Designing a minibinder against the heptosyltransferase RfaQ

A histidine, set in a helix with leucines and aromatic residues nearby, marked the site studied here. The target was the lipopolysaccharide core heptosyltransferase RfaQ from Bacteroidales, possibly a single domain of it, and the binder was a helical protein of 63 residues. All structures and binding effects below were computed, and none was measured in a laboratory.

Target sequence: MLNFTSLYGDSKGNLEAVQHIVGQKGTQKWIGIAPFAKHKGKIYPLELQEKVVAHFAANPEVRVFLFGGGKEEENCFAEWVNKYPAVVSLAGKLNMSTELALMSHLDVMLSMDSANMHLASLVNIPVVSVWGATHPYAGFMGWKQLPTNAIQLDMPCRPCSVFGQKPCYRGDYACLNDIKPEKVISRIEGLVG

Starting binder: MNKILKVLLEAWEGGAQPEDPEFRKRFARVAKKNLTYEERKIAYSIMFDFDEEQMEALERAVQ

Here is the predicted structure of the unmutated complex.
């Protein structure tokens, strides 16, 4: 009967099992980053997300795990790991049960309006979410997440689509491009202490 | 364990095939039996990347 239930007690995955795979947590804070979503209107620009990655990768008291899948995402993560060797890509490496067990031990997840936001919420960790073309109410917040963890700009054109699938009417994606990486970093630091 | 998470994990451990119409029907039946409407929206978003309209269409088809 090996299954997620055996790896995942009442609310968290088996830490010893996770640490055998990704290394000991010790006193580090574990930060997950899930940079992708289905549509461009839901993706905080990768060059801005890289600034967030670089910031936390430079801190030895923090470990950064990248969540995602598929060839394009794996290529992005390989590039970031090459630049920031302390960062760990999980793309294509773990089965779902193991990935969720690891996720349950993160101190925070940074996510787009995507499945990873919902998965992290289901394993009871704080999620900082970034919202562009969609709105938390239209795309609904992760399970039991605080509204203050949603990062978004107050702009007249938002929301402009239910799923982020429409091209930006303005052409500039200001709802995402104008979110400063420092705001994202500060919100994460406020949650991890 | 969260009910949504239990439904998802059982499907994944059972060999989930999210693009297979027969899997979708089986998943929909399990989800309707075990989850509230709001919980199902989350489960379908995670398993299939479905919006509410797509969820409702599938659920109508599995009567």
């Amino acid at each position: 009967m090996l299954n997620f239930t055996s790896l995942y007690g009442d609310s968290k995955g088996n830490l010893e099992a996770v640490q055998h795979i990704v290394g000991q947590k010790g006193t580090q804070k574990w930060i997950g980053i899930a940079p992708f979503a289905k549509h461009k209107g839901k993706i905080y620009p990768l060059e801005l997300q890289e600034k967030v990655v670089a910031h936390f990768a430079a801190n030895p008291e923090v470990r950064v795990f990248l969540f995602g899948g598929g060839k394009e995402e794996e290529n992005c993560f390989a590039e970031w790991v090459n630049k920031y060797p302390a960062v760990v890509s999980l793309a294509g490496k773990l089965n779902m049960s193991t990935e969720l067990a690891l996720m349950s031990h993160l101190d925070v997840m940074l996510s787009m309006d995507s499945a990873n936001m919902h998965l992290a919420s289901l394993v009871n960790i704080p999620v900082v979410s970034v919202w562009g073309a969609t709105h938390p109410y239209a795309g609904f917040m992760g399970w039991k997440q605080l509204p203050t963890n949603a990062i978004q700009l107050d702009m007249p054109c938002r929301p402009c689509s239910v799923f982020g699938q429409k091209p930006c009417y303005r052409g500039d994606y200001a709802c995402l491009n104008d979110i400063k990486p420092e705001k994202v970093i500060s919100r994460i630091e406020g949650l991890v202490g | 364990m969260n009910k949504i998470l239990k439904v998802l994990l059982e499907a994944w451990e059972g060999g989930a095939q999210p693009e297979d119409p027969e899997f979708r029907k089986r998943f929909a039946r399990v989800a309707k039996k075990n989850l509230t409407y709001e919980e199902r929206k989350i489960a379908y978003s995670i398993m299939f990347d479905f919006d509410e309209e797509q969820m409702e269409a599938l659920e109508r088809a599995v009567q």

The starting design, which could not be placed reliably on the target, served as the initial running best. Each mutant was built on the running best and compared with it, and its edits were kept only if it did better.

The first mutant combined K41R, in the binder's third helix, with D49T, in the following loop. Should the binder carry these edits, its affinity was predicted to fall. One kept a positive charge and the other removed a negative one, but neither design had a dependable pose from which to read a cause.

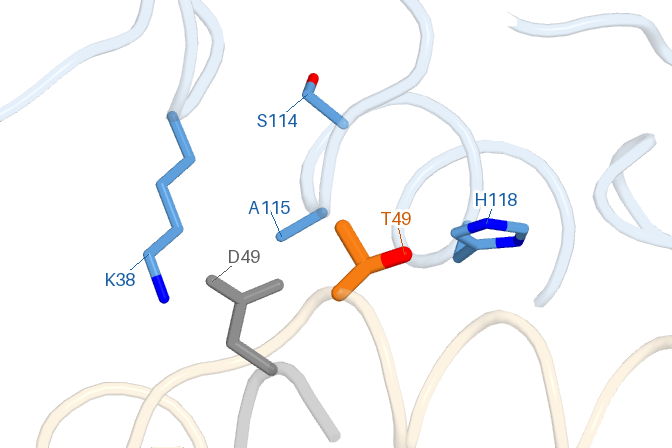
D49T near target Lys38, Ser114, Ala115 and His118, with the old side chain gray, the new one orange and the target's residues blue. Dashes in these pictures mark polar contacts in a single prediction; some don't hold up in repeat predictions, and the text doesn't count them.

M1W, at the binder's N-terminus, was paired with L9R in the first helix. Of the two designs, the better predicted binder was the running best. The mutant gained a bulky ring and traded a hydrophobic side chain for a charge, and its placement remained uncertain.

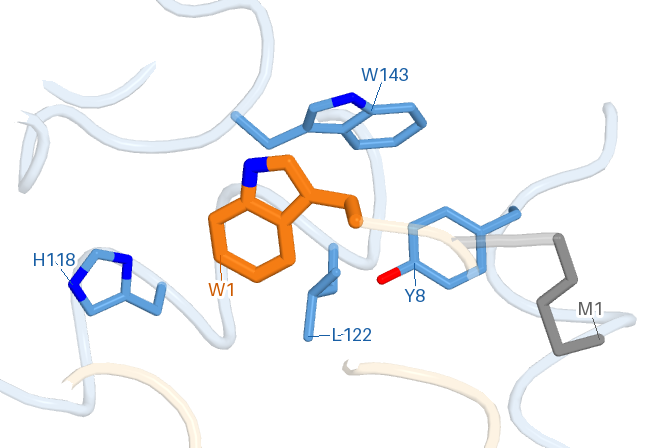
M1W with target Tyr8, His118, Leu122 and Trp143, the old binder laid onto the new pose.

E13A, in the first helix, made predicted binding essentially no different. Trimming this acidic side chain to a methyl group left the binder without a settled position on the target.

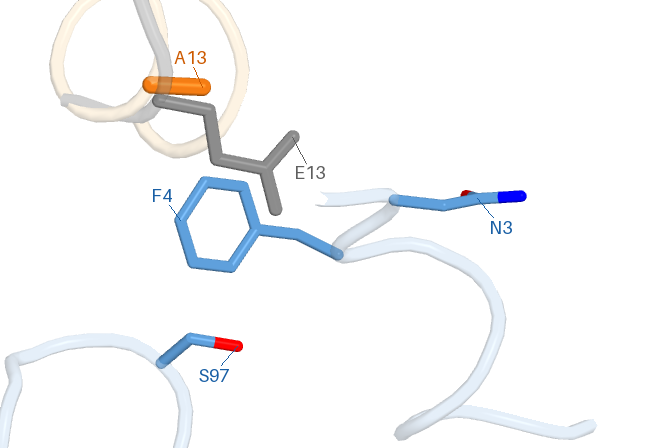
E13A with target Asn3, Phe4 and Ser97.

The expected effect on affinity of N2F, near the N-terminus, with I46L, in the third helix, was detrimental. The first added an aromatic ring and the second moved a branch point away from the backbone. No trustworthy contacts were available to separate their effects.

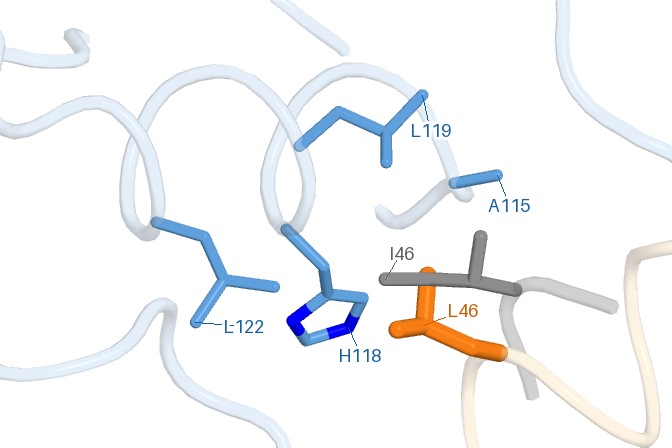
I46L with target Ala115, His118, Leu119 and Leu122.

With I46F alone, affinity was predicted to fall. A large ring may have suited this helical position less well than isoleucine, although the pose was too uncertain to show why.

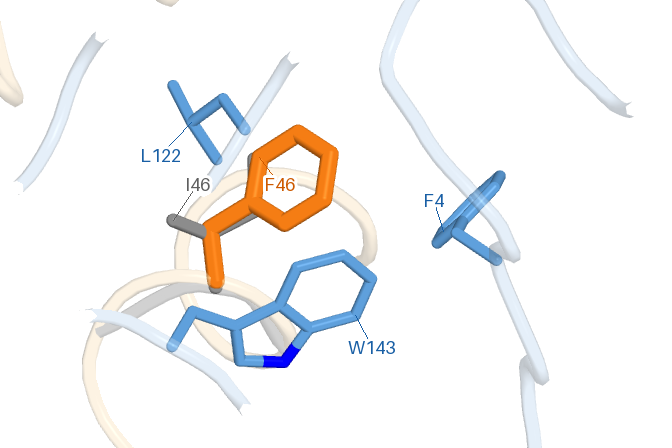
I46F with target Phe4, Leu122 and Trp143, the old binder laid onto the new pose.

Between the running best and a mutant carrying E13A and K41R, neither was clearly the better predicted binder, and neither docked convincingly. Since E13A alone had also been neutral, K41R appeared harmless here, which cast some suspicion on D49T in the first mutant.

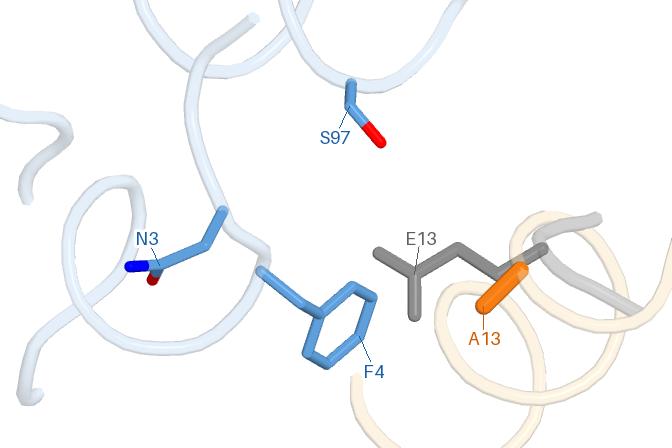
E13A, from the mutant that also carried K41R, with target Asn3, Phe4 and Ser97.

K41P left computed binding about the same. Proline usually disturbs a helix, but with no defined interface to disrupt, the result said little about tolerance at this position. The starting design remained the running best.

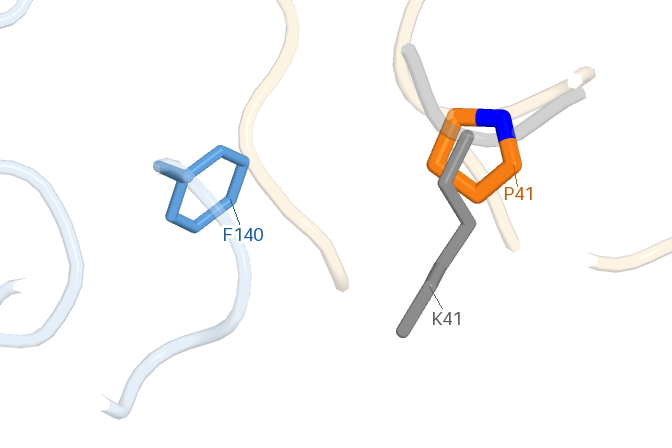
K41P with target Phe140.

The predicted effect of E13N, in the first helix, with D51R, in the loop after the third, was strongly beneficial. The binder now took up a definite pose. Asn13 made no consistent contact, whereas Arg51 formed a salt bridge with target Asp113, hydrogen-bonded to the backbone of Val162, and lay against Gly139, Phe140, Val162 and Phe163. Arginine suited this spot because its long side chain could rest among hydrophobic groups while offering a positive tip to an acid, despite the like charge of target Lys42 nearby. It was the likelier cause, though it was not tested alone. Both edits were carried forward.

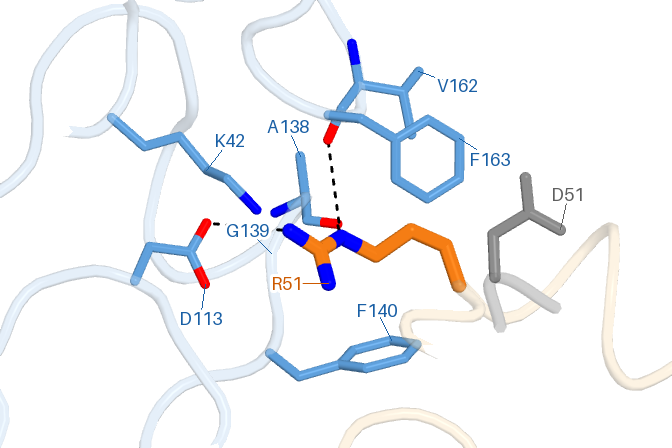
D51R with target Lys42, Asp113, Ala138, Gly139, Phe140, Val162 and Phe163.

Should this new running best carry K41R and D49E, its affinity was predicted to drop sharply. Binder Lys41 had rested on target Phe140, and Asp49 had brushed target Lys38, Lys42 and Phe163. The mutant no longer docked reliably. Both edits preserved charge, so side-chain length or shape probably mattered, at one position or both.

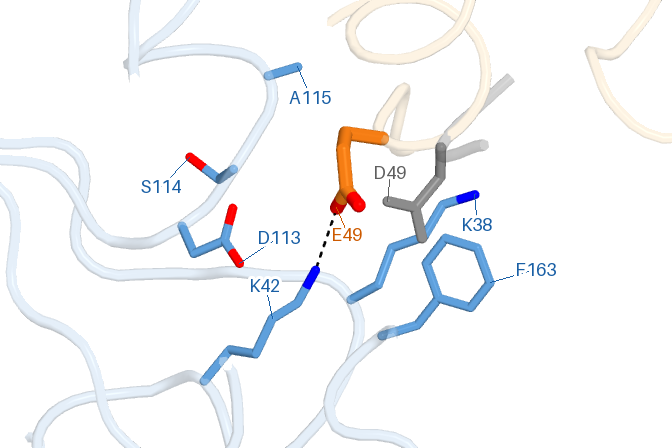
D49E with target Lys38, Lys42, Asp113, Ser114, Ala115 and Phe163.

Of the running best and the I46T mutant, the better predicted binder was the mutant. Ile46 had leaned on target His118 and Leu119. Thr46 kept those contacts and added Ala115, while binder Ser45 came to rest against His118. Threonine branches like isoleucine but is smaller, which may have let the third helix settle closer, a reading consistent with the earlier setback from phenylalanine. I46T was carried forward.

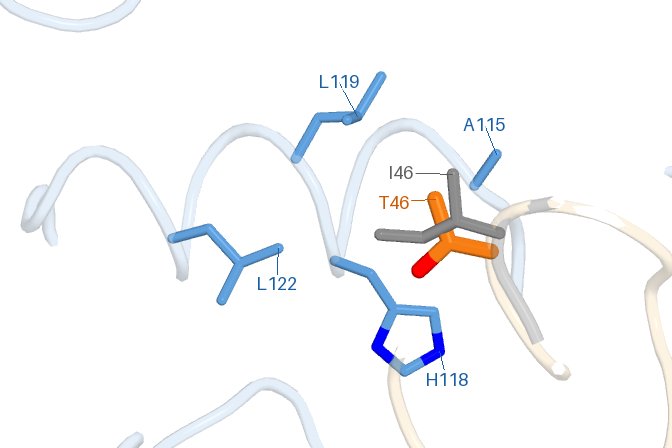
I46T with target Ala115, His118, Leu119 and Leu122.

S45V, one residue earlier in that helix, made predicted binding weaker. Ser45 had both touched target His118 and hydrogen-bonded to it. Valine, having no hydroxyl, kept only the touch. Binder Ile42 also lost its contact with His118, and Thr46 its contact with Ala115, suggesting that the small polar residue had helped seat the helix.

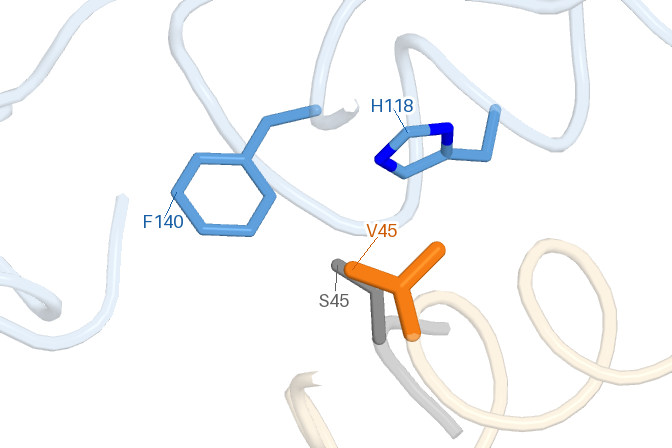
S45V with target His118 and Phe140.

The expected effect of the adjacent loop edits D49H and F50W was severely detrimental. In the running best, Asp49 lay against target Lys38 and formed a salt bridge with Lys42, while Phe50 only grazed Phe140 and Phe163. The mutant had no dependable pose. Histidine could not supply the negative charge and tryptophan needed more room, so either might have been responsible.

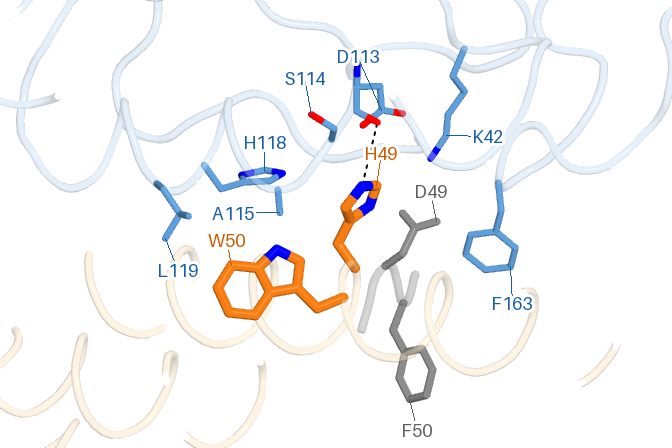
D49H and F50W with target Lys42, Asp113, Ser114, Ala115, His118, Leu119 and Phe163.

With S45F and R51D, affinity was predicted to fall steeply. The binder's placement became uncertain once a bulky ring replaced the hydroxyl that had bonded to target His118, and an acid replaced the arginine that had paired with target Asp113. Both changes were plausibly harmful, but their shares could not be separated.

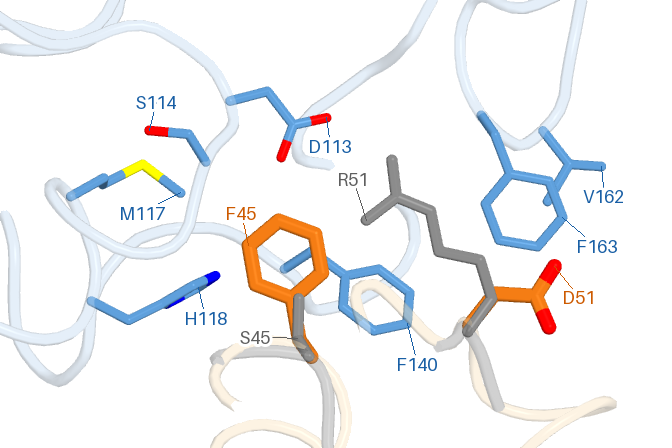
R51D and S45F with target Asp113, Ser114, Met117, His118, Phe140, Val162 and Phe163, the mutant laid onto the earlier pose.

Between the running best and a mutant with A31V in the second helix and E52Y in the fourth, the mutant was the better predicted binder. Position 31 made no lasting target contact before or after, and Tyr52 only skimmed target Phe140, as the glutamate had. Binder Thr46 even lost its contact with Ala115, and Arg51 its hydrogen bond to the Val162 backbone. The contacts did not explain the gain. Both edits were carried forward.

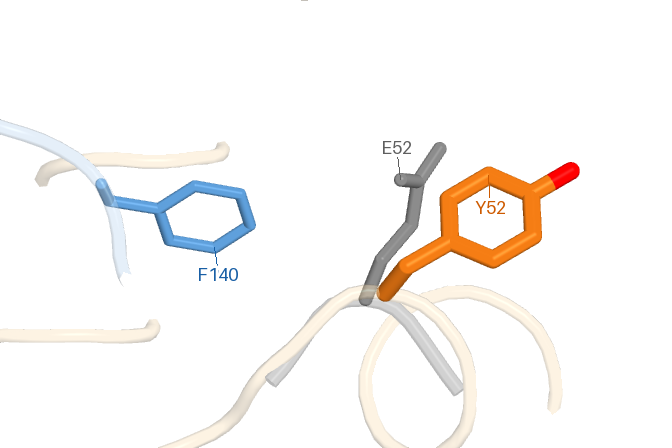
E52Y with target Phe140.

L5I, in the first helix, together with T46N made computed binding much weaker. Leu5 had sat against target Leu100, and Thr46 against His118 and Leu119, but the mutant could not be placed with confidence. Isoleucine altered the shape of one hydrophobic contact, and asparagine brought a more polar group to the other. Either could have spoiled the fit.

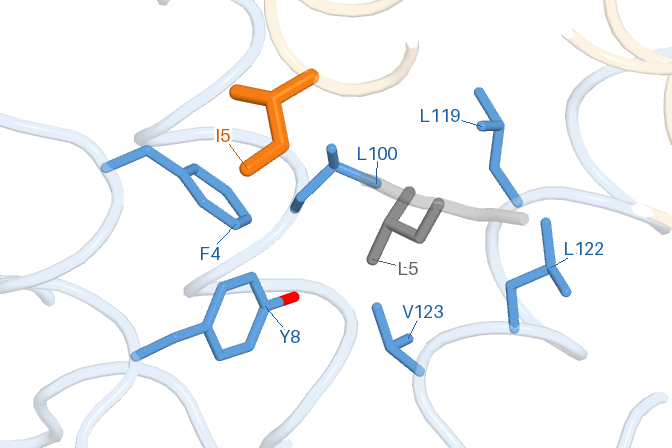
L5I with target Phe4, Tyr8, Leu100, Leu119, Leu122 and Val123, the mutant laid onto the earlier pose.

The predicted effect of L9F with Y52M was heavily detrimental. Binder Leu9 had also rested on target Leu100, while Tyr52 had only a marginal contact with Phe140. The mutant lost its defined pose. Crowding by the new ring at position 9 was a reasonable guess, though the loss of tyrosine could not be excluded.

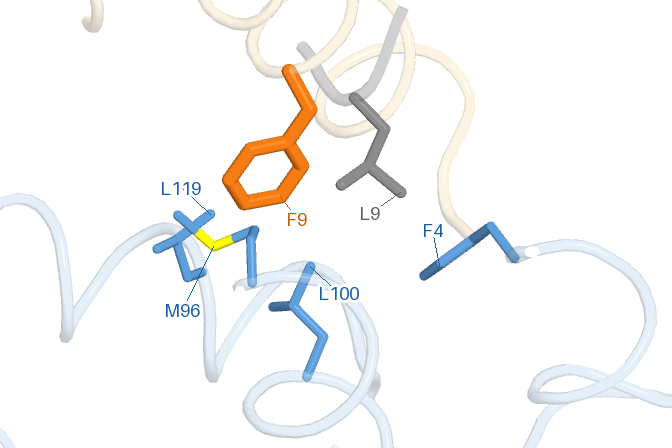
L9F with target Phe4, Met96, Leu100 and Leu119, the mutant laid onto the earlier pose.

The best design overall carried E13N, A31V, I46T, D51R and E52Y. It was predicted to bind far better than the start, through a confidently modelled interface.

Final binder: MNKILKVLLEAWNGGAQPEDPEFRKRFARVVKKNLTYEERKIAYSTMFDFRYEQMEALERAVQ

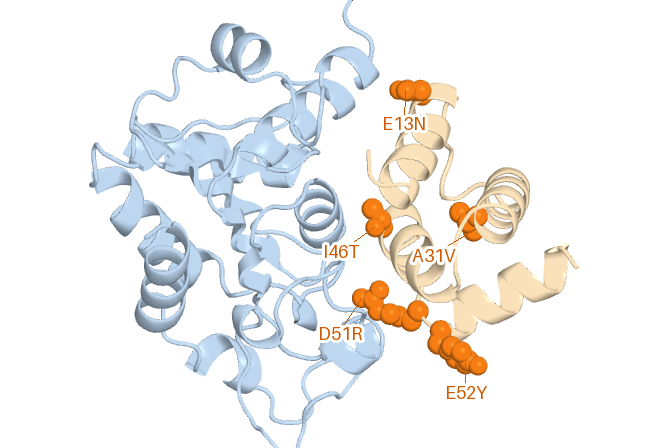
The whole final complex, with the target pale blue, the binder pale orange and the side chains that differ from the start as orange spheres.

The predictions favored a binder that covered the target's hydrophobic surface and supplied a few well-placed polar groups. At the binder's N-terminal end, Met1 met target Phe4 and Tyr8, Ile4 met Leu122 and Trp143, Leu5 and Leu9 met Leu100, and Trp12 met Met96 and Leu119. Leucine was the safest choice at 5 and 9, although replacements were tested only alongside other edits.

Around target His118, the predictions favored small side chains in the third helix: a hydrogen-bonding serine at 45 and a threonine at 46, which also touched Leu119. Binder Ile42 covered target His118, Leu122 and Trp143, flanked by Glu39 on Trp143 and Lys41 on Phe140. In the following loop, the preferred arrangement was a short acid, Asp49, facing target Lys42, and a long base, Arg51, reaching Asp113 beside Phe140, Val162 and Phe163, with binder Gln54 also against Phe163. Val31 and Tyr52 came with a gain that remained unexplained.

The predictions argued most directly against valine at 45 and phenylalanine at 46. With less certainty, because the edits came in pairs, they also argued against replacing Asp49, even with glutamate, and against returning an acid to position 51.